Nanobody mutations at the surface of a DUF7793 protein

The surface this nanobody covers is made of helices and neighbouring loops, where hydrophobic side chains lie among charged ones, many of them arginines. It belongs to a DUF7793 domain-containing protein from Oceanospirillales. Every structure here is computed, and every verdict on binding is a prediction drawn from those structures, not a measurement.

Target sequence: MAMGDRPVSWLTEDGILCHDLTGYRHLSMDLIRYLSRQHVLLTDGRPARVMVLADDLLTVDFEVQLFASRAWVSKLIASLAVVCHSFVIQHLTSMFISYHAPSYPVRVFTCRQEAEDWSRSVTEPDKR

Starting nanobody (VHH): QVQLQESGGGLVQPGGSLRLSCAASGDTSDVFINGWYRQAPGHQRELVAVKFDESFTEYTESVKGRFTISRDNARKMVYLQMNSLKPEDTAVYYCNANSVSGPDRLKGWRGYWGQGTQVTVSS

Computed backbone of the complex, before any changes:
């Protein structure tokens, strides 16, 4: 179900789940729940390689970091690629990795194509 | 190895209620029941309700306020309480589950669907 200002989510032909957060400055609990709903709808609850376009994000609620650490979320995400040029988001992603130690690979990119290429390589566990 | 069994369907008048149950049998140690989907004749299967934990419970818009998903972890059961039923709720209702085993989520994921239970709402 699409809502007026909701972000666009889609699956690529090779199964990368993409979320375009262009225009979103803040990752709120409402937004992360919406993205999770799109994950379920697009995949029937299957794990997926995830790519997020996050160039406009400036802030992320602490509650969102707790949400992203829940066991069921970790089951759904096979890898997470974050595409952004923002130092703030790069730093927040590094802190998330350090404090929550997600069981899935997480990496930041400035180039969308590199993020897609990396996401396709995750067919084996990524040691870094 | 894993089988899902829905129960509780039937014929009911508009405004009535039904309670669906879903149980898993077989090798259920890694199985998690996600929730409920439904399919009416000539239509695609659609999400009705999923509940992963206290942080994520979602319903399709047409059933909000009328249907409630709940979980009994001790019995490994998931339920759908369906109140104020309407003719457009007529469908086969399926429970859905998954399991994940091994280090590779993509390779170790298995999806399961029950055979379905018919819900018919008509006068």
């Amino acid at each position: 179900m699409a809502m007026g200002d909701r972000p666009v989510s889609w699956l690529t032909e090779d199964g990368i789940l993409c979320h375009d957060l262009t225009g979103y400055r803040h990752l709120s609990m409402d937004l992360i729940r919406y993205l999770s709903r799109q994950h379920v709808l697009l995949t029937d609850g299957r794990p997926a390689r995830v790519m997020v376009l996050a160039d406009d994000l400036l802030t992320v609620d602490f509650e969102v970091q707790l949400f992203a650490s829940r066991a069921w979320v970790s089951k759904l995400i096979a890898s997470l690629a974050v595409v952004c040029h923002s130092f703030v988001i790069q730093h927040l992603t590094s802190m998330f990795i350090s404090y929550h130690a997600p069981s899935y690979p997480v990496r930041v990119f400035t180039c969308r194509q590199e993020a897609e290429d990396w996401s396709r390589s995750v067919t084996e566990p990524d040691k870094r | 190895q894993v089988q899902l069994q829905e129960s509780g369907g039937g014929l009911v008048q508009p405004g009535g209620s039904l309670r669906l149950s879903c149980a898993a049998s077989g090798d259920t140690s890694d199985v998690f029941i996600n929730g409920w989907y439904r399919q009416a004749p000539g239509h695609q299967r659609e999400l009705v309700a999923v509940k992963f934990d206290e942080s994520f419970t979602e319903y399709t818009e047409s059933v909000k306020g009328r249907f409630t998903i709940s979980r009994d972890n001790a019995r490994k059961m998931v339920y759908l309480q369906m109140n104020s039923l309407k003719p457009e709720d007529t469908a086969v209702y399926y429970c859905n589950a998954n399991s994940v085993s091994g280090p590779d989520r993509l390779k170790g994921w298995r999806g399961y669907w029950g055979q379905g239970t018919q819900v018919t709402v008509s006068s």

Numbering is sequential along each chain, not by an antibody scheme. Residues belong to the binder unless marked as the target's.

At the start, Phe52 and Phe56 of CDR2 flank target Trp72, while Asp53 and Glu54 pair with target Arg70. In CDR3, Arg105, Leu106 and Trp109 gather around target Pro47, and framework Arg45 forms a salt bridge with target Asp44. Each candidate is made from the best design so far and compared with it. Its mutations carry forward only if it takes that design's place.

1. What is the predicted effect of Ser55Asp, Glu58Asp and Arg105Leu? Binding suffers. In CDR2, Asp55 trades serine's hydrogen bonds to target Arg70 and Trp72 for a salt bridge with that arginine, while Glu54 loses its own. Asp58 gains a salt bridge with target Arg37. In CDR3, Leu105 still lies against target Pro47 and Lys75 but cannot make arginine's side-chain hydrogen bonds.

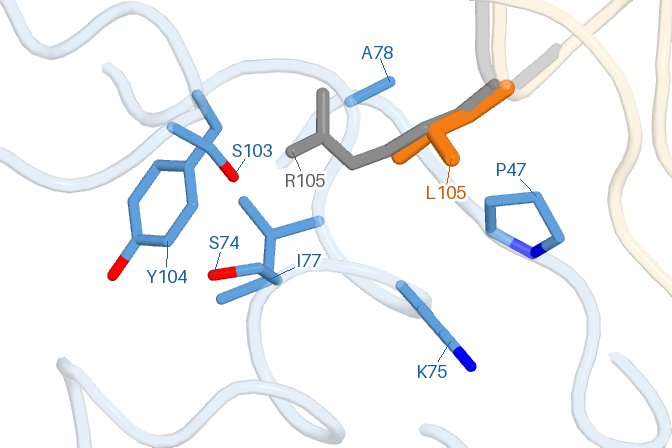
Arg105Leu near target Pro47, Ser74 and Lys75, with the old side chain gray, the new one orange and target residues blue. The close-ups each come from a single predicted structure, whose polar contacts are dashed; the text goes by what most predictions agree on, which may be fewer bonds.

2. Should we expect Phe52Lys and Trp109Met to change binding? Yes, much for the worse. Phe52 gives up a hydrophobic patch of target Val40, Trp72 and Leu76, which ill suits a charged lysine. The nanobody adopts a different pose, with Lys52 at target Arg6 and Val8, and Met109 on target Tyr34 instead of Arg46 and Pro47.

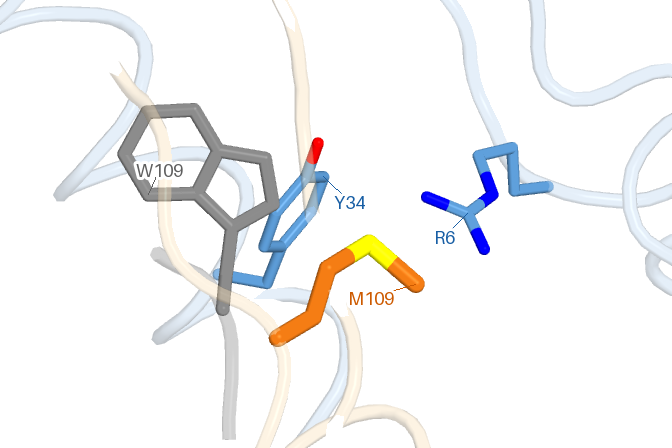
Trp109Met with target Arg6 and Tyr34, the old binder laid onto the new pose.

3. Do Glu58Asp and Arg105Ile represent an improvement? Yes, in predicted binding, and this becomes the best design so far. Glu58 only grazes target Arg37, whereas the shorter Asp58 forms a salt bridge with it. Ile105 exchanges arginine's hydrogen bonds for nonpolar contact with target Pro47, Lys75 and Ala78. Removing a positive charge beside that lysine may also help.

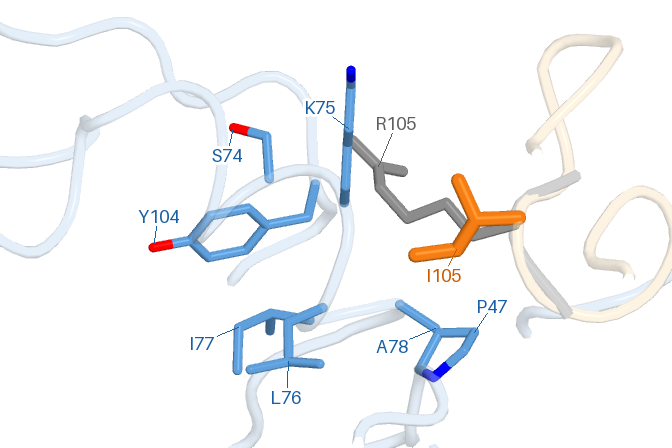
Arg105Ile beside target Pro47, Lys75 and Ala78.

4. How do Ser55Glu, Asn98Ile and Ile105Pro affect predicted binding? It weakens. Glu55 forms a salt bridge with target Arg70, but serine's hydrogen bond to target Trp72 goes, as does Glu54's salt bridge. In CDR3, Ile98 merely brushes the target, and Pro105 keeps target Pro47 and Ala78 but leaves Lys75.

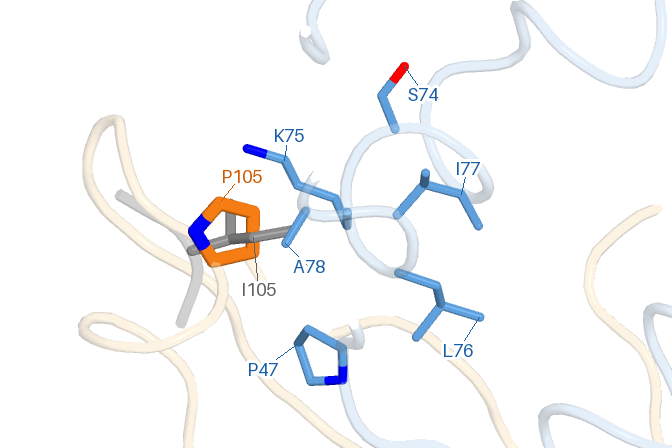
Ile105Pro near target Pro47, Lys75 and Ala78.

5. Are Ser55Glu, Asp104Asn and Ile105Pro expected to leave binding intact? No, the prediction is far worse. The pose shifts, Glu55 lies against target Arg33, and Asp53 loses its hold on target Arg70 and Trp72. Pro105 again leaves target Lys75. A new hydrogen bond from Asn104 to the backbone of target Thr123 seems poor compensation.

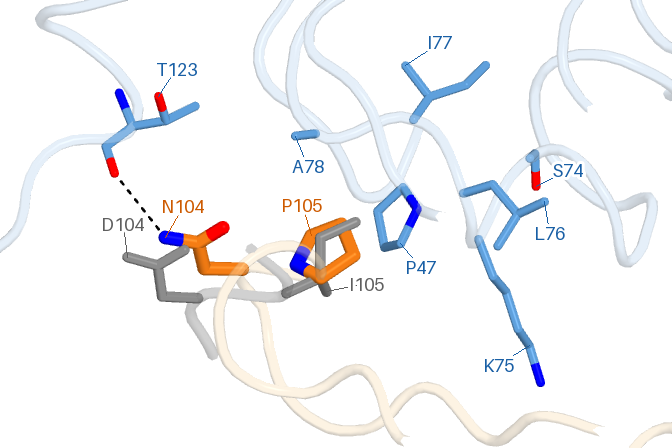
Ile105Pro and Asp104Asn with target Pro47, Ala78 and Thr123.

6. Is the candidate with just Ser55Glu and Asp104Asn an improvement? No, it is a large predicted regression, even with Ile105 retained. Glu55 takes over Glu54's salt bridge with target Arg70 and gives up serine's contacts with target Phe67 and Trp72. Asn104 makes a backbone hydrogen bond to target Glu124. In this setting, the CDR2 exchange may cost more than it returns.

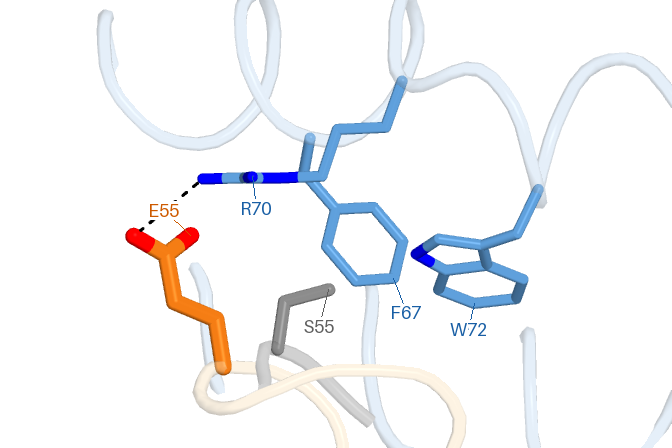
Ser55Glu with target Phe67, Arg70 and Trp72.

7. What do Thr57Ala and Ile105Pro do to predicted binding? It improves, and both are carried forward. Neither residue at CDR2 position 57 makes lasting contact, and Pro105 rests only on target Pro47. However, Phe32 of CDR1 now settles onto target Trp72, Lys75 and Leu76. That hydrophobic contact may outweigh the loss of Glu54's salt bridge and Ser55's packing, though neither mutation can be credited alone.

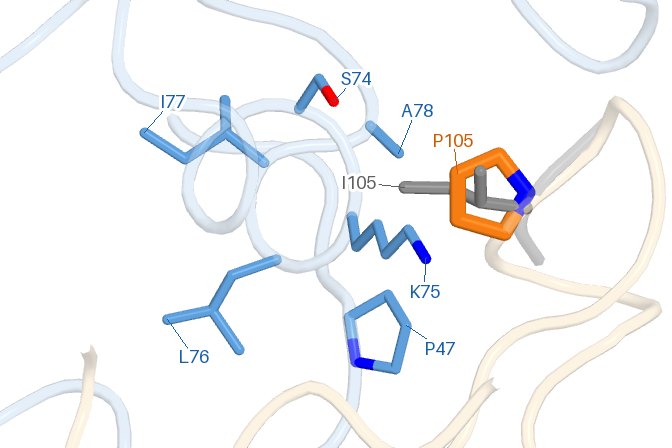
Ile105Pro beside target Pro47 and Lys75.

8. Should Tyr59Trp and Val100Leu alter binding? They are predicted to weaken it greatly. Trp59 in CDR2 makes a backbone hydrogen bond to target Arg37, and Leu100 in CDR3 touches target Lys75 as valine does. Yet Phe32 loses its hold on the target, perhaps because the bulkier residues change how the loops sit.

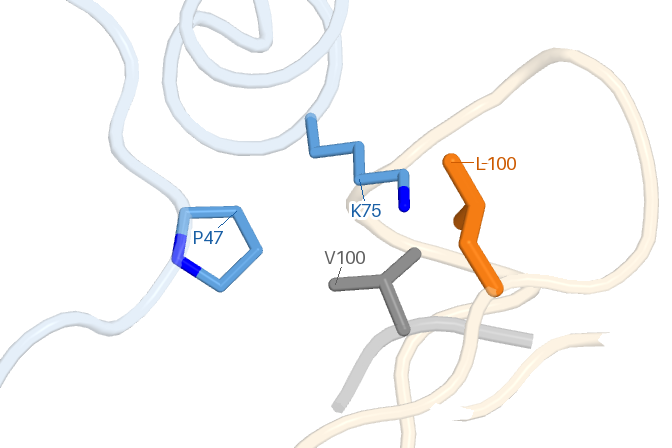
Val100Leu with target Pro47 and Lys75.

9. Do Val50Met and Phe52Met make a better candidate? No, predicted binding is far worse. Met50 keeps valine's contact with target Val40, but Met52 retains only Trp72 of its target partners, losing Ser36 and Val40. Phe32 also slips off target Trp72 and Leu76. A flexible chain probably fills this space less well than a flat ring.

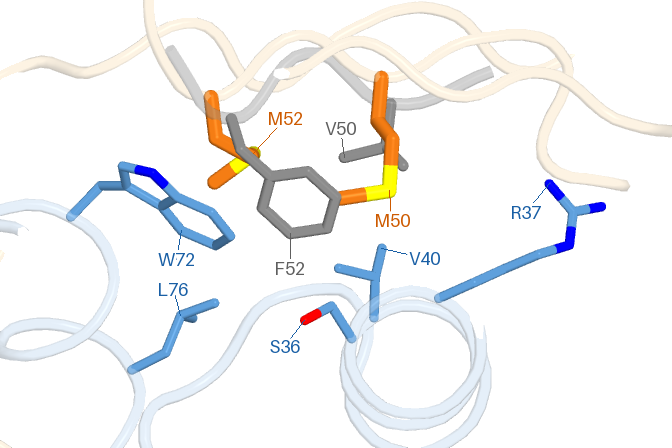
Phe52Met and Val50Met near target Ser36, Val40 and Trp72.

10. What effect do Asp58Leu and Leu106Phe have? Binding declines in the model. Phe106 spreads further than leucine, adding target Ala48, Thr123 and Pro125. But neutral Leu58 cannot keep the salt bridge with target Arg37, and framework Tyr37 and Arg45 both let go of target Asp44. The extra packing apparently does not repay the lost charge pairs.

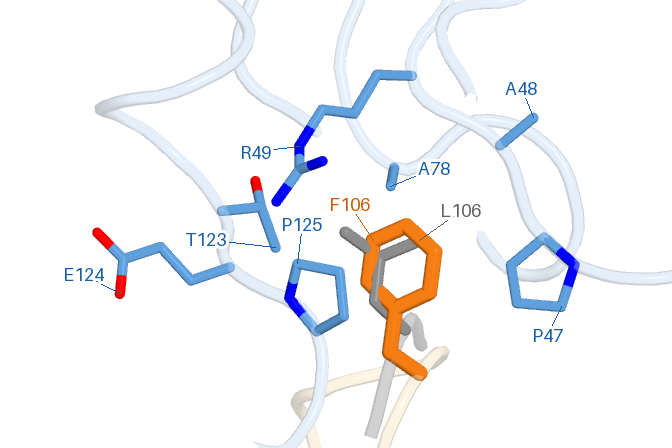
Leu106Phe among target Pro47, Ala48, Arg49, Ala78, Thr123 and Pro125.

11. Would we expect binding to survive Phe32Leu, Phe52Glu and Tyr59Asp unchanged? No, the prediction is far worse, and the nanobody cannot be placed reliably. The mutations remove two rings that lie on target Trp72, along with a tyrosine that hardly meets the target. Putting glutamate into a hydrophobic patch is a plausible cause, although no new contacts can be trusted.

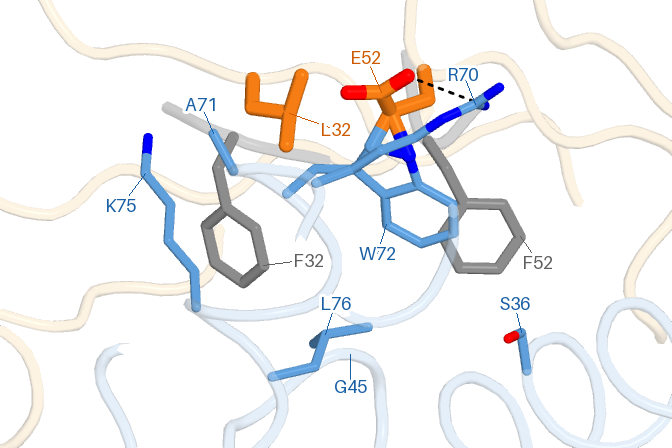
Phe52Glu and Phe32Leu with target Trp72, Lys75 and Leu76.

12. Are Asn96Tyr and Pro103Thr, both in CDR3, a step forward? No, they are a large step back in predicted binding. Asn96 skims target Asp44, Tyr96 skims target Val40, and position 103 makes no lasting contact either way. Framework Tyr37 and Trp113 come away from target Asp44, but the contacts do little to explain so large a drop.

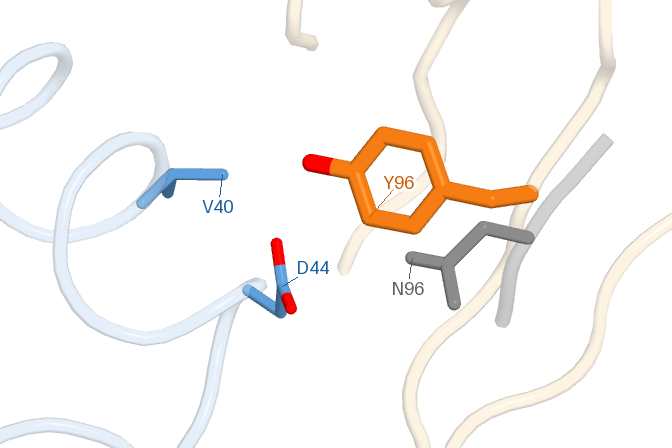
Asn96Tyr with target Val40 and Asp44.

13. How does predicted binding respond to Phe52Ile and Phe56Glu? It falls sharply. Ile52 reaches target Ser36 and Phe67 but no longer packs on Val40 or Trp72. Glu56 gains a salt bridge with target Arg33, at the price of the ring's contact with target Ser36, Phe67 and Trp72. A charge pair seems a poor substitute for this aromatic cluster.

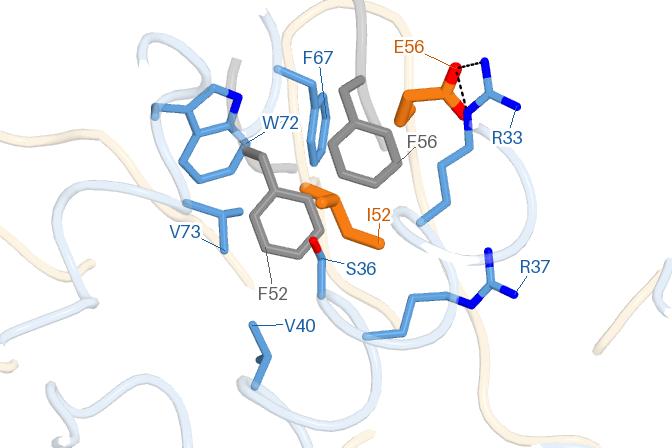
Phe52Ile and Phe56Glu near target Arg33, Val40, Phe67 and Trp72.

14. Should we expect a change from Pro103Leu and Trp109Gln? Yes, a large one for the worse, with no dependable pose. Pro103 has no steady partner, whereas Trp109 covers target Arg46 and Pro47 with a broad ring that glutamine lacks. Losing that cover may be responsible, but removing proline could also loosen CDR3.

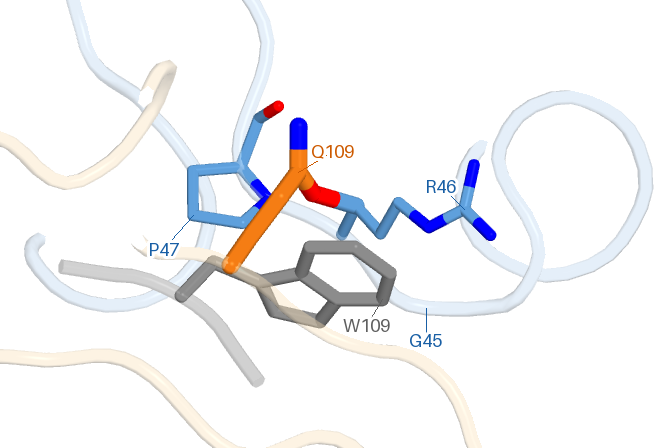
Trp109Gln with target Gly45, Arg46 and Pro47.

15. Do Phe52Ala and Asp58Tyr improve on the best design so far? No, they are predicted to be far worse, and the binder's position is again uncertain. Alanine is too small to span target Ser36, Val40 and Trp72, and tyrosine lacks the charge to pair with target Arg37. Either loss could matter.

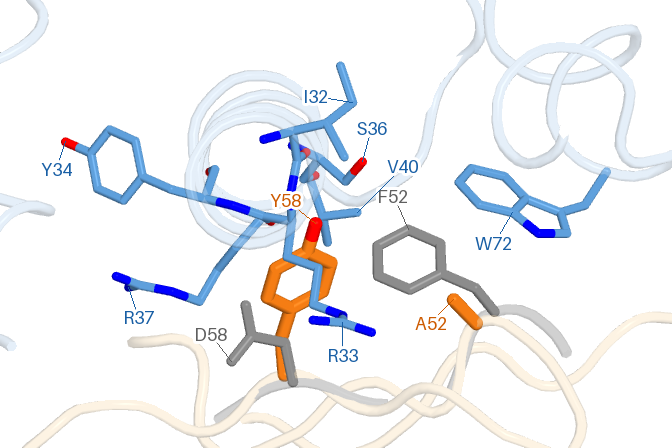
Phe52Ala and Asp58Tyr near target Arg37, Val40 and Trp72, the variant laid onto the earlier design's pose.

16. What follows from Phe52Tyr and Tyr59Ile? Predicted binding suffers badly. Tyr52 keeps target Val40 and Trp72 but loses Ser36, and Ile59 gives up a faint contact with target Arg37. Phe32 withdraws from target Lys75 and Leu76. Even an added hydroxyl may fit poorly at position 52, though Ile59 could share the blame.

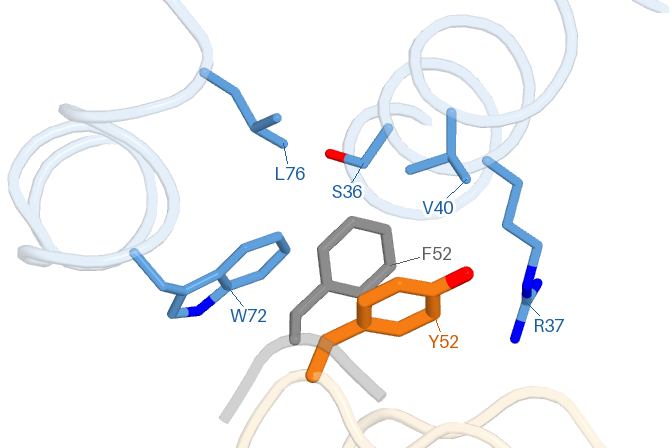
Phe52Tyr with target Ser36, Val40 and Trp72.

17. Are Ile33Leu, Ser55Glu and Asp104Asn expected to change binding? Yes, for the better, and all are kept. In CDR1, Leu33 rests on target Gly45, whereas isoleucine only grazes target Val40. Glu55 replaces a hydrogen bond to target Arg70 with a salt bridge, and position 104 remains marginal. Ser55Glu and Asp104Asn fare badly in candidates 5 and 6, so context matters: Leu33 and Ala57 are now present, and Glu54 has no salt bridge left to lose.

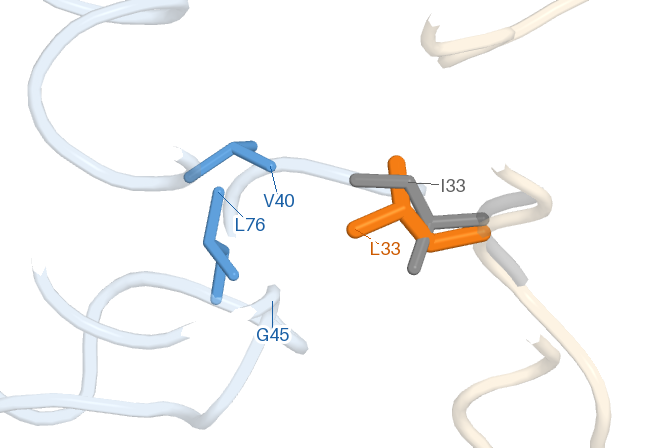
Ile33Leu with target Val40, Gly45 and Leu76.

18. Do Asn98Gly, Pro105Arg and Lys107Glu in CDR3 bring an improvement? No, they bring a large predicted regression. Arg105 adds hydrogen bonds to the target backbone and a salt bridge with target Glu124. However, Gly98 loses asparagine's hydrogen bond to the backbone of target Asp44, and Glu107 drifts from the target's acidic tail, which may repel it. Phe32 and Leu33 also lose packing, so the setbacks extend into CDR1.

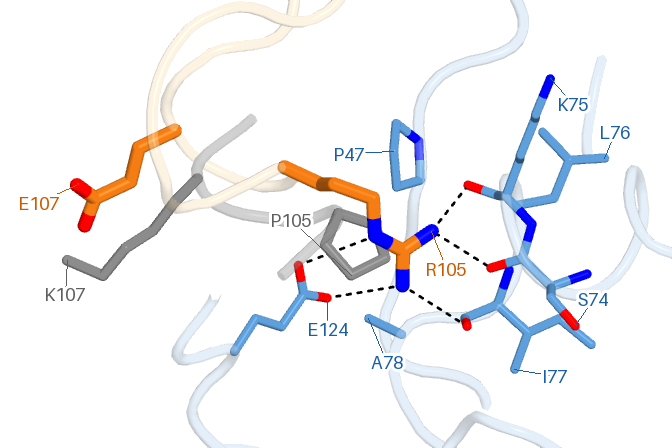
Pro105Arg and Lys107Glu near target Pro47, Ser74, Lys75 and Glu124.

The best design overall is candidate 17. It differs from the start by Ile33Leu, Ser55Glu, Thr57Ala, Glu58Asp, Asp104Asn and Arg105Pro, and is predicted to bind far better, with a confidently modelled interface.

Final sequence: QVQLQESGGGLVQPGGSLRLSCAASGDTSDVFLNGWYRQAPGHQRELVAVKFDEEFADYTESVKGRFTISRDNARKMVYLQMNSLKPEDTAVYYCNANSVSGPNPLKGWRGYWGQGTQVTVSS

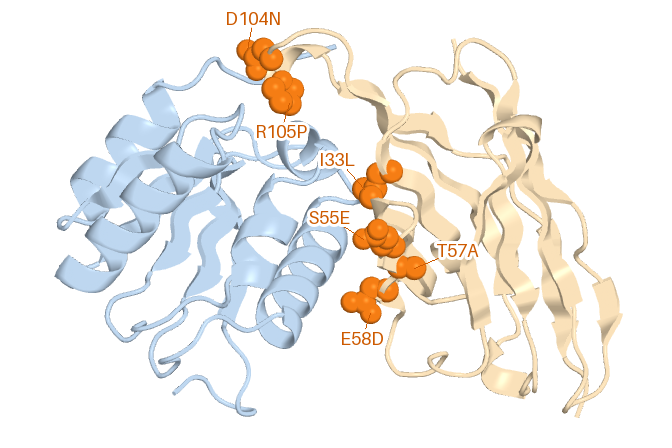
The final complex, with the target pale blue, the binder pale orange and side chains that differ from the start as orange spheres.

For this target, the predictions favor phenylalanines at binder positions 32, 52 and 56, clustered around target Trp72. Every candidate replacing Phe52 fares far worse, although each also carries another mutation. Beside this core, they favor acids facing the target's arginines: Asp53 at Arg70 and Asp58 at Arg37. Glu55 can also pair with target Arg70, but it appears in an improved design only alongside Leu33 and Ala57.

Along the target loop from Asp44 to Arg49, the favored designs use nonpolar Leu33, Pro105, Leu106 and Trp109, the hydrogen bond from Asn98, and framework Tyr37, Arg45 and Trp113 around the target's aspartate. The predictions argue against putting charges in place of the core rings, shrinking Trp109, or accepting new contacts at the expense of Phe32's packing or the framework's hold on target Asp44.